A binder for this site must fit a surface of helices, strands and loops where oily side chains lie among polar and charged ones, and it must compensate for the water it displaces. The target is large ribosomal subunit protein bL9 from Corynebacterium, and the binder is a 68-residue miniprotein. All structures and binding effects here are model predictions, not experimental findings.

Target sequence: MKLILTAAVDNLGVEGDIVEVKPGYGRNYLLPRGLAVVATKGSQKHAEELIRARQSKLVRDRDHARELKEQLDALEGVSITVKTSEKGKLFGSVMASDVAKAIAEANGPTVDSSMIKLDKGHVKTTGSFSAPVVLASDIEAVVNFEVVASNAK

Starting binder: PPYFEEFLAGVRDPRLRRDLRLLYDRFRRAEIGVKQFIDVAEEAYRRYGIPYRFAIAVFILYLAERDQ

Each candidate carries swaps in the binder and is compared with the baseline, the best design so far.

## Candidate 1: position 61

Leu61, in the binder's fourth helix, rests against target Val37. Does the binder bind better with Leu61→Ala?

No, it is predicted to bind worse, and no reliable pose emerges. Alanine is probably too short to maintain this nonpolar contact.

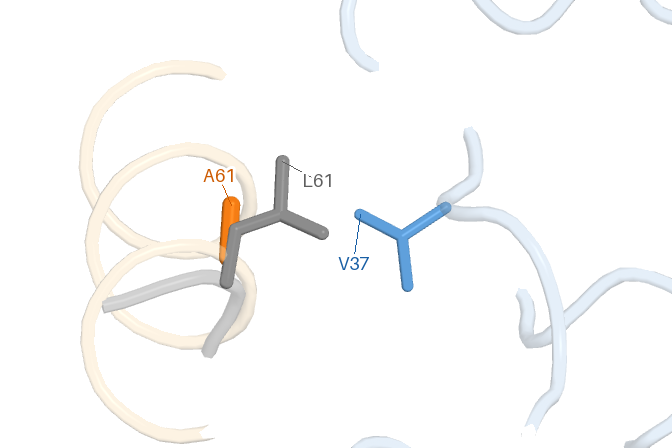
Leu61→Ala beside target Val37, with the old side chain gray, the new one orange and the target's residues blue. These views use one predicted model apiece and draw its polar contacts as dashes; the text follows the consensus of the predictions, so the two can differ.

## Candidate 2: positions 6, 52, 57 and 63

Binder Glu6 has no steady partner, Tyr52 meets target Arg54, Ala57 grazes target Thr6 and Val37, and Leu63 lies against target His46, with a backbone hydrogen bond. Do Glu6→Pro, Tyr52→Lys, Ala57→Asn and Leu63→Asn render the binder less effective?

Yes, far less effective by prediction, with no trustworthy pose. Proline may disturb the first helix and asparagine may suit nonpolar contacts poorly, but the effects cannot be separated.

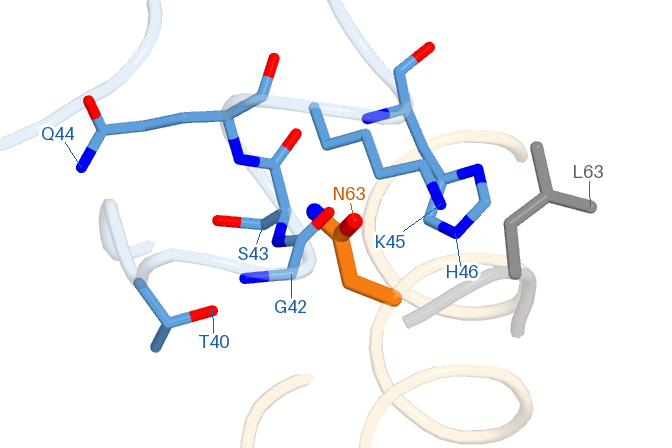
Leu63→Asn, laid onto the baseline pose near target Ser43 and His46.

## Candidate 3: positions 53, 56, 61 and 67

Binder Arg53 touches target Ala7 and Gly34 and hydrogen-bonds to the backbone of target Arg33. Ile56 meets target Thr6, Leu61 covers target Val37, and Asp67 hydrogen-bonds to target His46. Is the variant with Arg53→Leu, Ile56→His, Leu61→Ser and Asp67→Asn a weaker or stronger partner?

Much weaker, the model suggests, and its placement is uncertain. Leucine offers no side-chain hydrogen bond, while histidine and serine make oily positions polar; any of these could contribute.

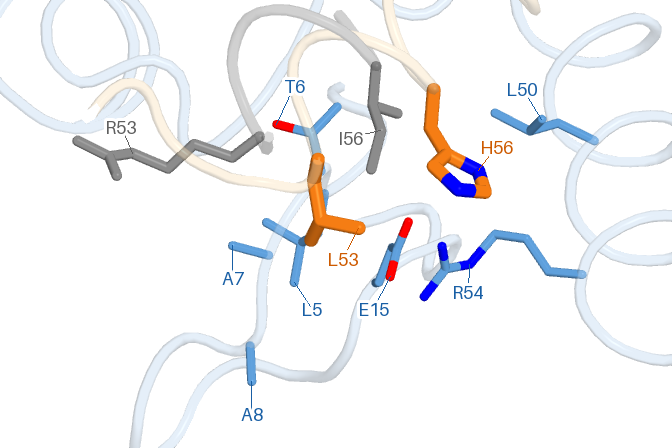
Arg53→Leu and Ile56→His, laid onto the baseline pose near target Thr6 and Ala7.

## Candidate 4: positions 3, 52, 56 and 61

Binder Tyr3, Tyr52, Ile56 and Leu61 contact target Thr40, Arg54, Thr6 and Val37, respectively. Does binding improve with Tyr3→Leu, Tyr52→Asp, Ile56→Arg and Leu61→Lys?

No, predicted binding is worse, without a dependable pose. Burying charges where isoleucine and leucine sat is a plausible cost.

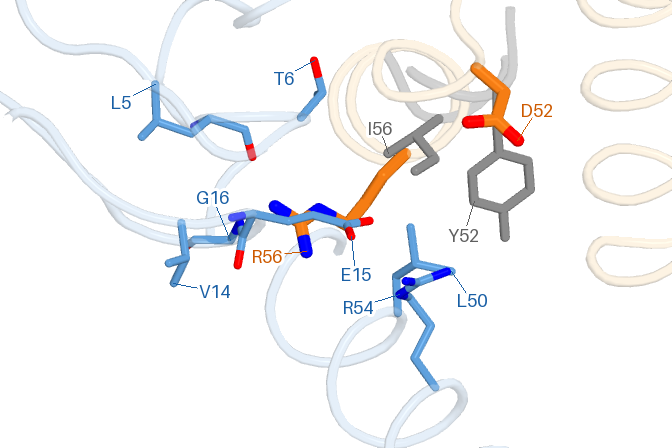
Tyr52→Asp and Ile56→Arg, laid onto the baseline pose near target Thr6, Glu15 and Arg54.

## Candidate 5: position 38

Ile38, in the binder's third helix, leans on target Lys57. Does Ile38→Glu make the binder less effective?

No, it is predicted to be far more effective. Glu38 keeps that contact and forms a salt bridge with target Arg54, while binder Arg53 gains contact with target Leu35. A negative charge probably suits this positive stretch of target helix. This candidate becomes the baseline.

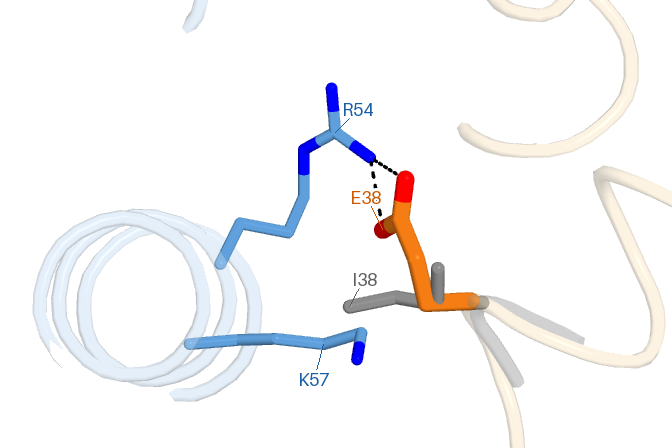
Ile38→Glu beside target Arg54 and Lys57.

## Candidate 6: position 38

Binder Glu38 pairs with target Arg54 and touches target Lys57. Is the Glu38→Leu variant a weaker or stronger partner?

Far weaker, according to the model. Leucine touches both residues but cannot form the salt bridge, and binder Arg53 loses a backbone hydrogen bond to target Thr6. With both isoleucine and leucine trailing glutamate, charge appears to matter more than packing here. Glu38 stays.

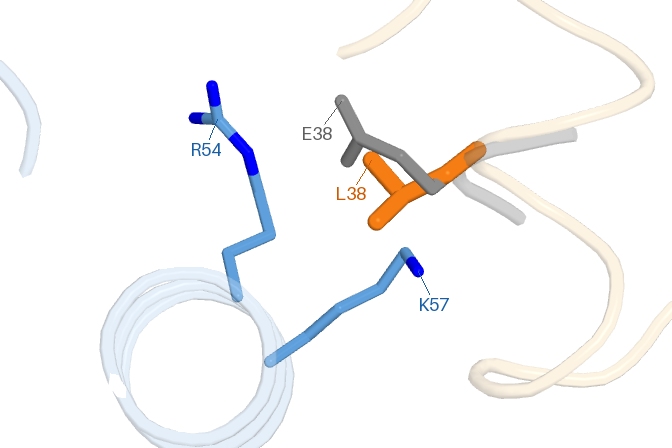
Glu38→Leu beside target Arg54 and Lys57.

## Candidate 7: positions 7, 10, 53 and 60

In the binder's first helix, Phe7 meets target Gly34 and Gly10 brushes target Pro32. Binder Arg53 lies along target Thr6, Ala7 and the Arg33–Leu35 stretch, and Ile60 touches target Ser43, Ala47 and Leu50. Does the binder bind better with Phe7→Gln, Gly10→Leu, Arg53→Asn and Ile60→Leu?

Yes, better in the prediction. Gln7 hydrogen-bonds to the target backbone at Leu31 and Ala36, and Asn53 does so at Arg33 and Gly34. Leu10 covers target Arg27, Leu31 and Pro32, while Leu60 meets target Val37, His46, Ala47 and Leu50. Amides satisfying exposed backbone and leucines adding packing could both help, though no swap is isolated. All four enter the baseline.

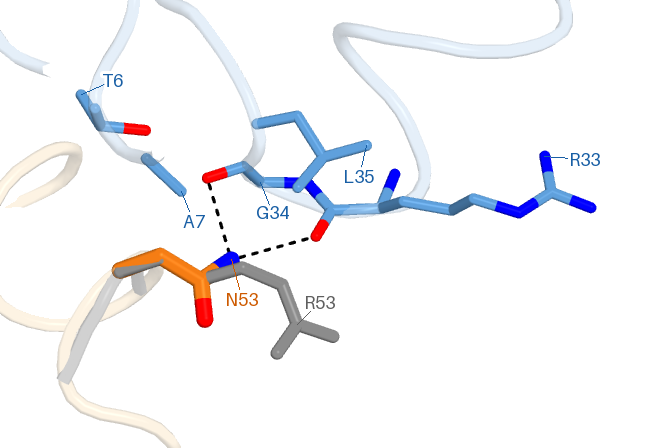
Arg53→Asn near target Thr6, Arg33 and Gly34.

## Candidate 8: positions 37, 56, 61 and 63

Binder Phe37, Ile56, Leu61 and Leu63 sit against target Leu50, Thr6, Val37 and His46, respectively. Do Phe37→Leu, Ile56→Glu, Leu61→Phe and Leu63→Pro leave the binder less effective?

Yes, the predicted loss is large, and no convincing pose is found. Proline may break the fourth helix, glutamate may be costly to bury, and phenylalanine may crowd its site.

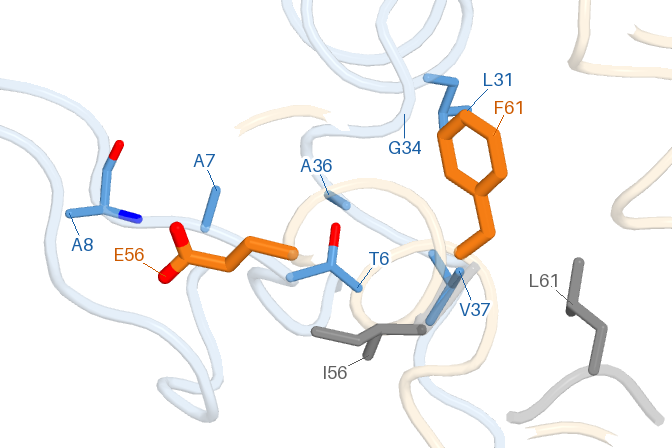
Ile56→Glu and Leu61→Phe, laid onto the baseline pose near target Thr6 and Val37.

## Candidate 9: positions 10, 11, 54 and 64

Binder Leu10 covers target Arg27, Leu31 and Pro32, which the binder's Val11 just reaches. Phe54 spans target Pro32 to Gly34, and Ala64 meets target Gly42 and Ser43. Do Leu10→Val, Val11→Ile, Phe54→Ile and Ala64→Val make a weaker or stronger partner?

A much weaker one, the model indicates. Val10 retains only Pro32 and Ile54 merely skims Arg33 and Gly34, while Ile11 and Val64 keep their predecessors' contacts. Binder Tyr3 also slips off target Val38 and Thr40. Lost coverage probably outweighs the packing gained elsewhere.

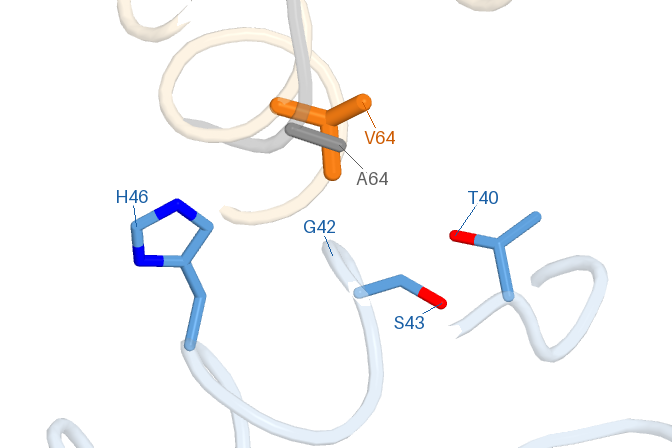
Ala64→Val near target Gly42 and Ser43.

## Candidate 10: positions 54, 57, 60 and 63

Binder Phe54 covers target Pro32 to Gly34, and Ala57 lightly touches target Thr6, Gly34 and Val37. Leu60 sits among target Val37, His46, Ala47 and Leu50, and Leu63 meets target His46. Is binding better with Phe54→Trp, Ala57→Gly, Leu60→Ala and Leu63→Phe?

No, it is computed to be far worse. Ala60 keeps only Ala47, and Phe63 stays on His46 without the backbone hydrogen bond. Trp54 hydrogen-bonds to the Arg33 backbone, but binder Asn53 stops doing so. A gap at 60 and a helix loosened by glycine are possible causes.

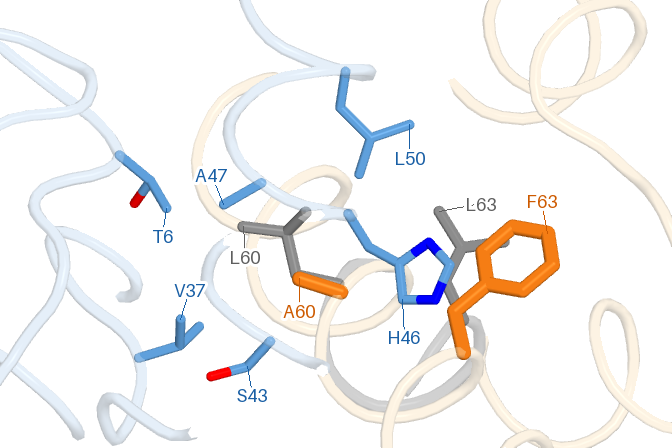
Leu60→Ala and Leu63→Phe near target Val37, His46, Ala47 and Leu50.

## Candidate 11: position 54

Binder Phe54 lies across target Pro32, Arg33 and Gly34. Does Phe54→Arg render the binder less effective?

Yes, far less effective in the model, which cannot place it reliably. The swap removes a ring that seems to fit this patch and may bring a repelling charge near target Arg33.

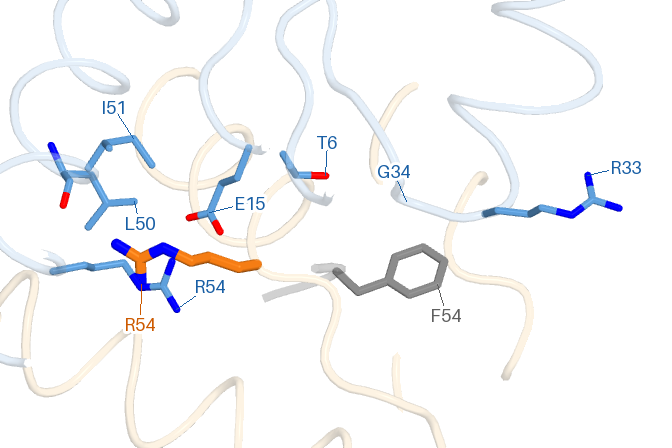
Phe54→Arg, laid onto the baseline pose near target Arg33 and Gly34.

## Candidate 12: positions 35, 52, 59 and 63

Binder Lys35 has no steady contact, Tyr52 grazes target Arg54, Phe59 meets target Leu50, and Leu63 touches target His46. Is the variant with Lys35→Glu, Tyr52→Lys, Phe59→Tyr and Leu63→Phe a weaker or stronger partner?

Stronger, the prediction suggests. Tyr59 and Phe63 keep those partners, and binder Val34 and Ile56 gain packing on target Ala53 and Leu50, respectively. Yet Glu35 has no steady partner, Lys52 sits near the like-charged Arg54, and some contacts disappear, so the gain is not clearly explained. All four swaps are kept. Lys52 and Phe63 appeared in earlier losing candidates, showing how little a group's result says about each member.

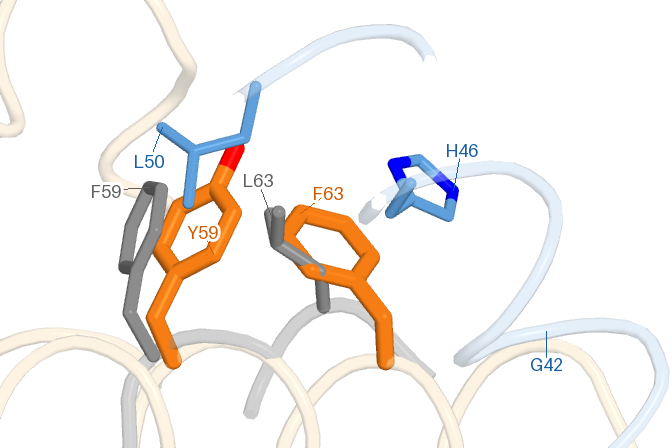
Leu63→Phe and Phe59→Tyr near target His46 and Leu50.

## Candidate 13: positions 3, 56, 59 and 66

Binder Tyr3 covers target Val38 and Thr40, Ile56 touches target Thr6 and Leu50, Tyr59 also meets Leu50, and Arg66 brushes target His46. Does the binder bind better with Tyr3→Met, Ile56→Lys, Tyr59→Leu and Arg66→Gln?

No, predicted binding is much worse. Met3 keeps only Thr40, and Leu59 and Gln66 have no lasting contacts. Lys56 forms a salt bridge with target Glu15 but sits near target Arg54. The new pairing apparently cannot offset that repulsion and the lost packing.

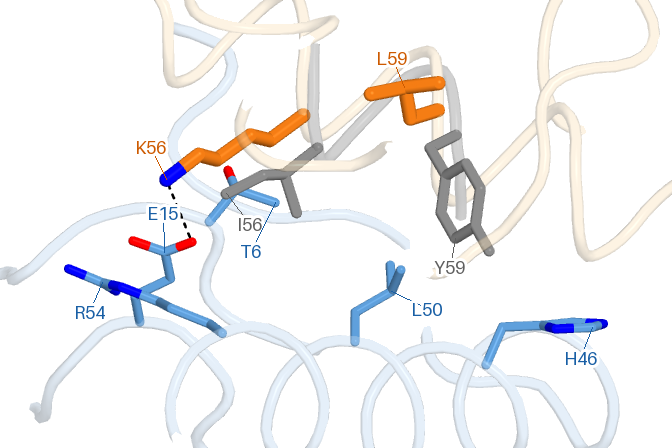
Ile56→Lys and Tyr59→Leu near target Glu15, Leu50 and Arg54.

## Candidate 14: position 64

Binder Ala64 now rests on target Thr40. Does Ala64→Glu make the binder less effective?

Yes, it is predicted to be less effective. Glu64 hydrogen-bonds to target Thr40 and the backbone of target Ser43, but binder Tyr3 loses target Val38. The new bonds may not repay the cost of fitting a larger, charged group here.

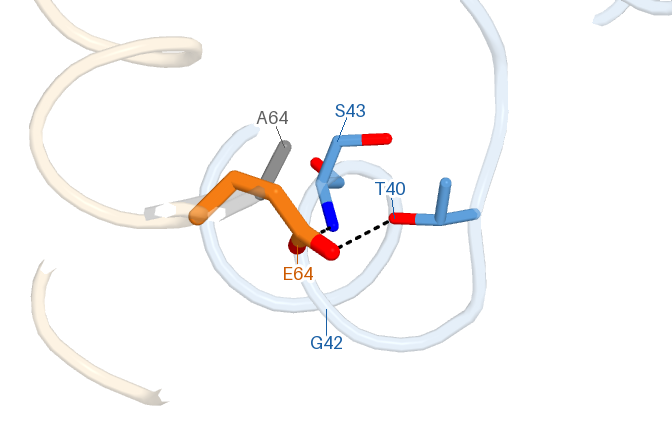
Ala64→Glu near target Thr40, Gly42 and Ser43.

## Candidate 15: positions 57, 60, 63 and 64

Binder Ala57 skims target Thr6, Gly34 and Val37, and Leu60 meets target Val37, His46 and Ala47. Phe63 lies on target His46 and Ala64 on target Thr40. Do Ala57→Ile, Leu60→Gln, Phe63→Asn and Ala64→His give a weaker or stronger partner?

Far weaker by prediction, with no settled pose. Small residues grow and oily ones turn polar, and either change could spoil the fourth helix's fit.

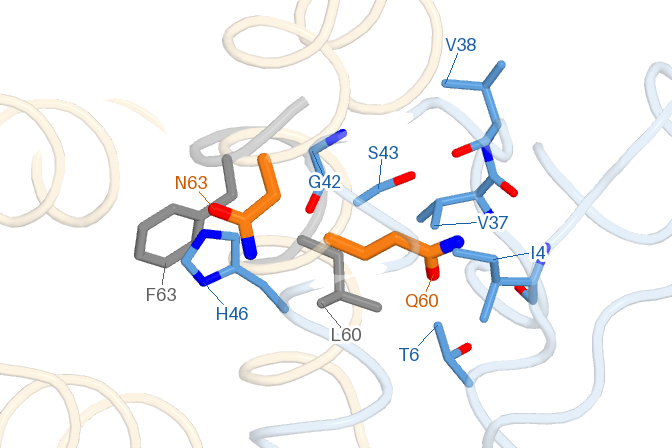
Leu60→Gln and Phe63→Asn, laid onto the baseline pose near target Val37 and His46.

## Candidate 16: positions 34, 38, 59 and 64

Binder Val34 touches target Leu50 and Ala53, Glu38 pairs with target Arg54, Tyr59 meets target Leu50, and Ala64 meets target Thr40. Does binding improve with Val34→Ile, Glu38→Gln, Tyr59→His and Ala64→Trp?

No, it is modelled as far worse, and the pose is unreliable. Glutamine lacks the charge for the salt bridge and tryptophan may be too bulky, though neither is tested alone.

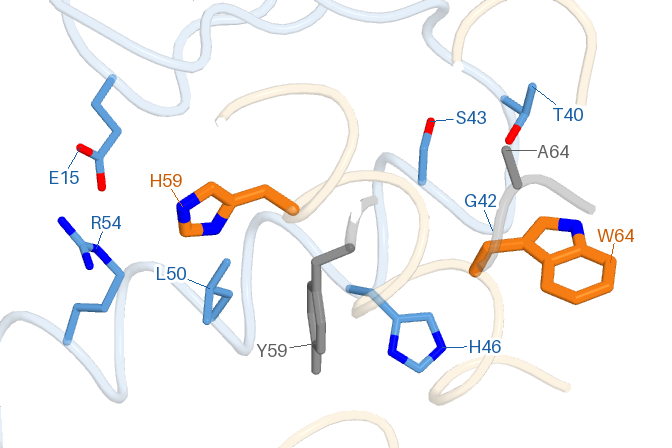
Tyr59→His and Ala64→Trp, laid onto the baseline pose near target Thr40 and Leu50.

## Candidate 17: position 37

Phe37, in the binder's third helix, presses on target Leu50. Does Phe37→Ile render the binder less effective?

No, it is predicted to be about equally effective. Ile37 only grazes Leu50, and binder Val34 and Tyr59 lose target Ala53 and Leu50, respectively. The contacts do not explain this tolerance, but a ring seems dispensable. The baseline keeps Phe37.

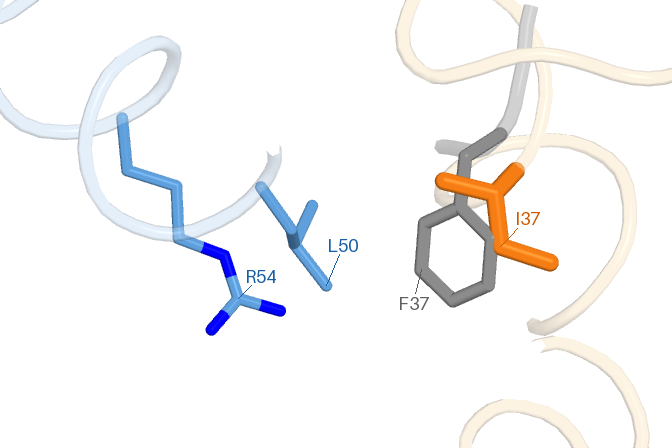
Phe37→Ile near target Leu50 and Arg54.

## Candidate 18: position 37

Binder Phe37 still rests against target Leu50. Is the Phe37→Asp variant a weaker or stronger partner?

Weaker, the model predicts. Asp37 makes no steady contact, binder Val34 leaves target Leu50 and Ala53, and Glu38 loses its salt bridge. Since isoleucine is tolerated, nonpolar character here probably helps seat the third helix.

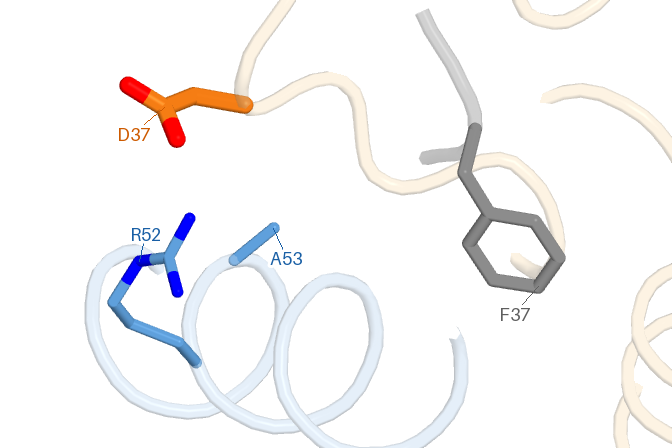
Phe37→Asp near target Arg52 and Ala53, with the baseline binder laid onto the new pose.

## What the target wants

The best design is candidate 12, which also carries the swaps of candidates 5 and 7. It is predicted to bind far better than the starting binder, with a confidently modelled interface.

Final binder: PPYFEEQLALVRDPRLRRDLRLLYDRFRRAEIGVEQFEDVAEEAYRRYGIPKNFAIAVYLLYFAERDQ

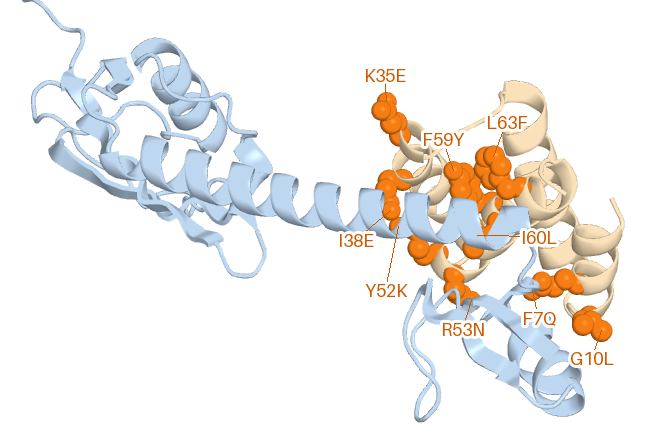
The final complex, with the target pale blue, the binder pale orange and side chains that differ from the start as orange spheres.

The predictions most clearly favor glutamate at binder position 38, facing target Arg54, phenylalanine at 54 over target Arg33 and Gly34, and leucine at 61 against target Val37. Position 37 accepts phenylalanine or isoleucine beside target Leu50, and 64 does best with a small alanine.

Evidence from grouped swaps is less certain. It favors amides at binder positions 7 and 53 to hydrogen-bond with the target backbone, aliphatic side chains at 10, 56 and 60, and rings at 3, 59 and 63.

The predictions argue against removing the charge at 38, adding charge at 37, 54 or 64, shrinking the packing residues at 10, 60 and 61, and probably placing proline in the helices. They favor preserving the nonpolar fit even when a swap offers a new hydrogen bond or salt bridge.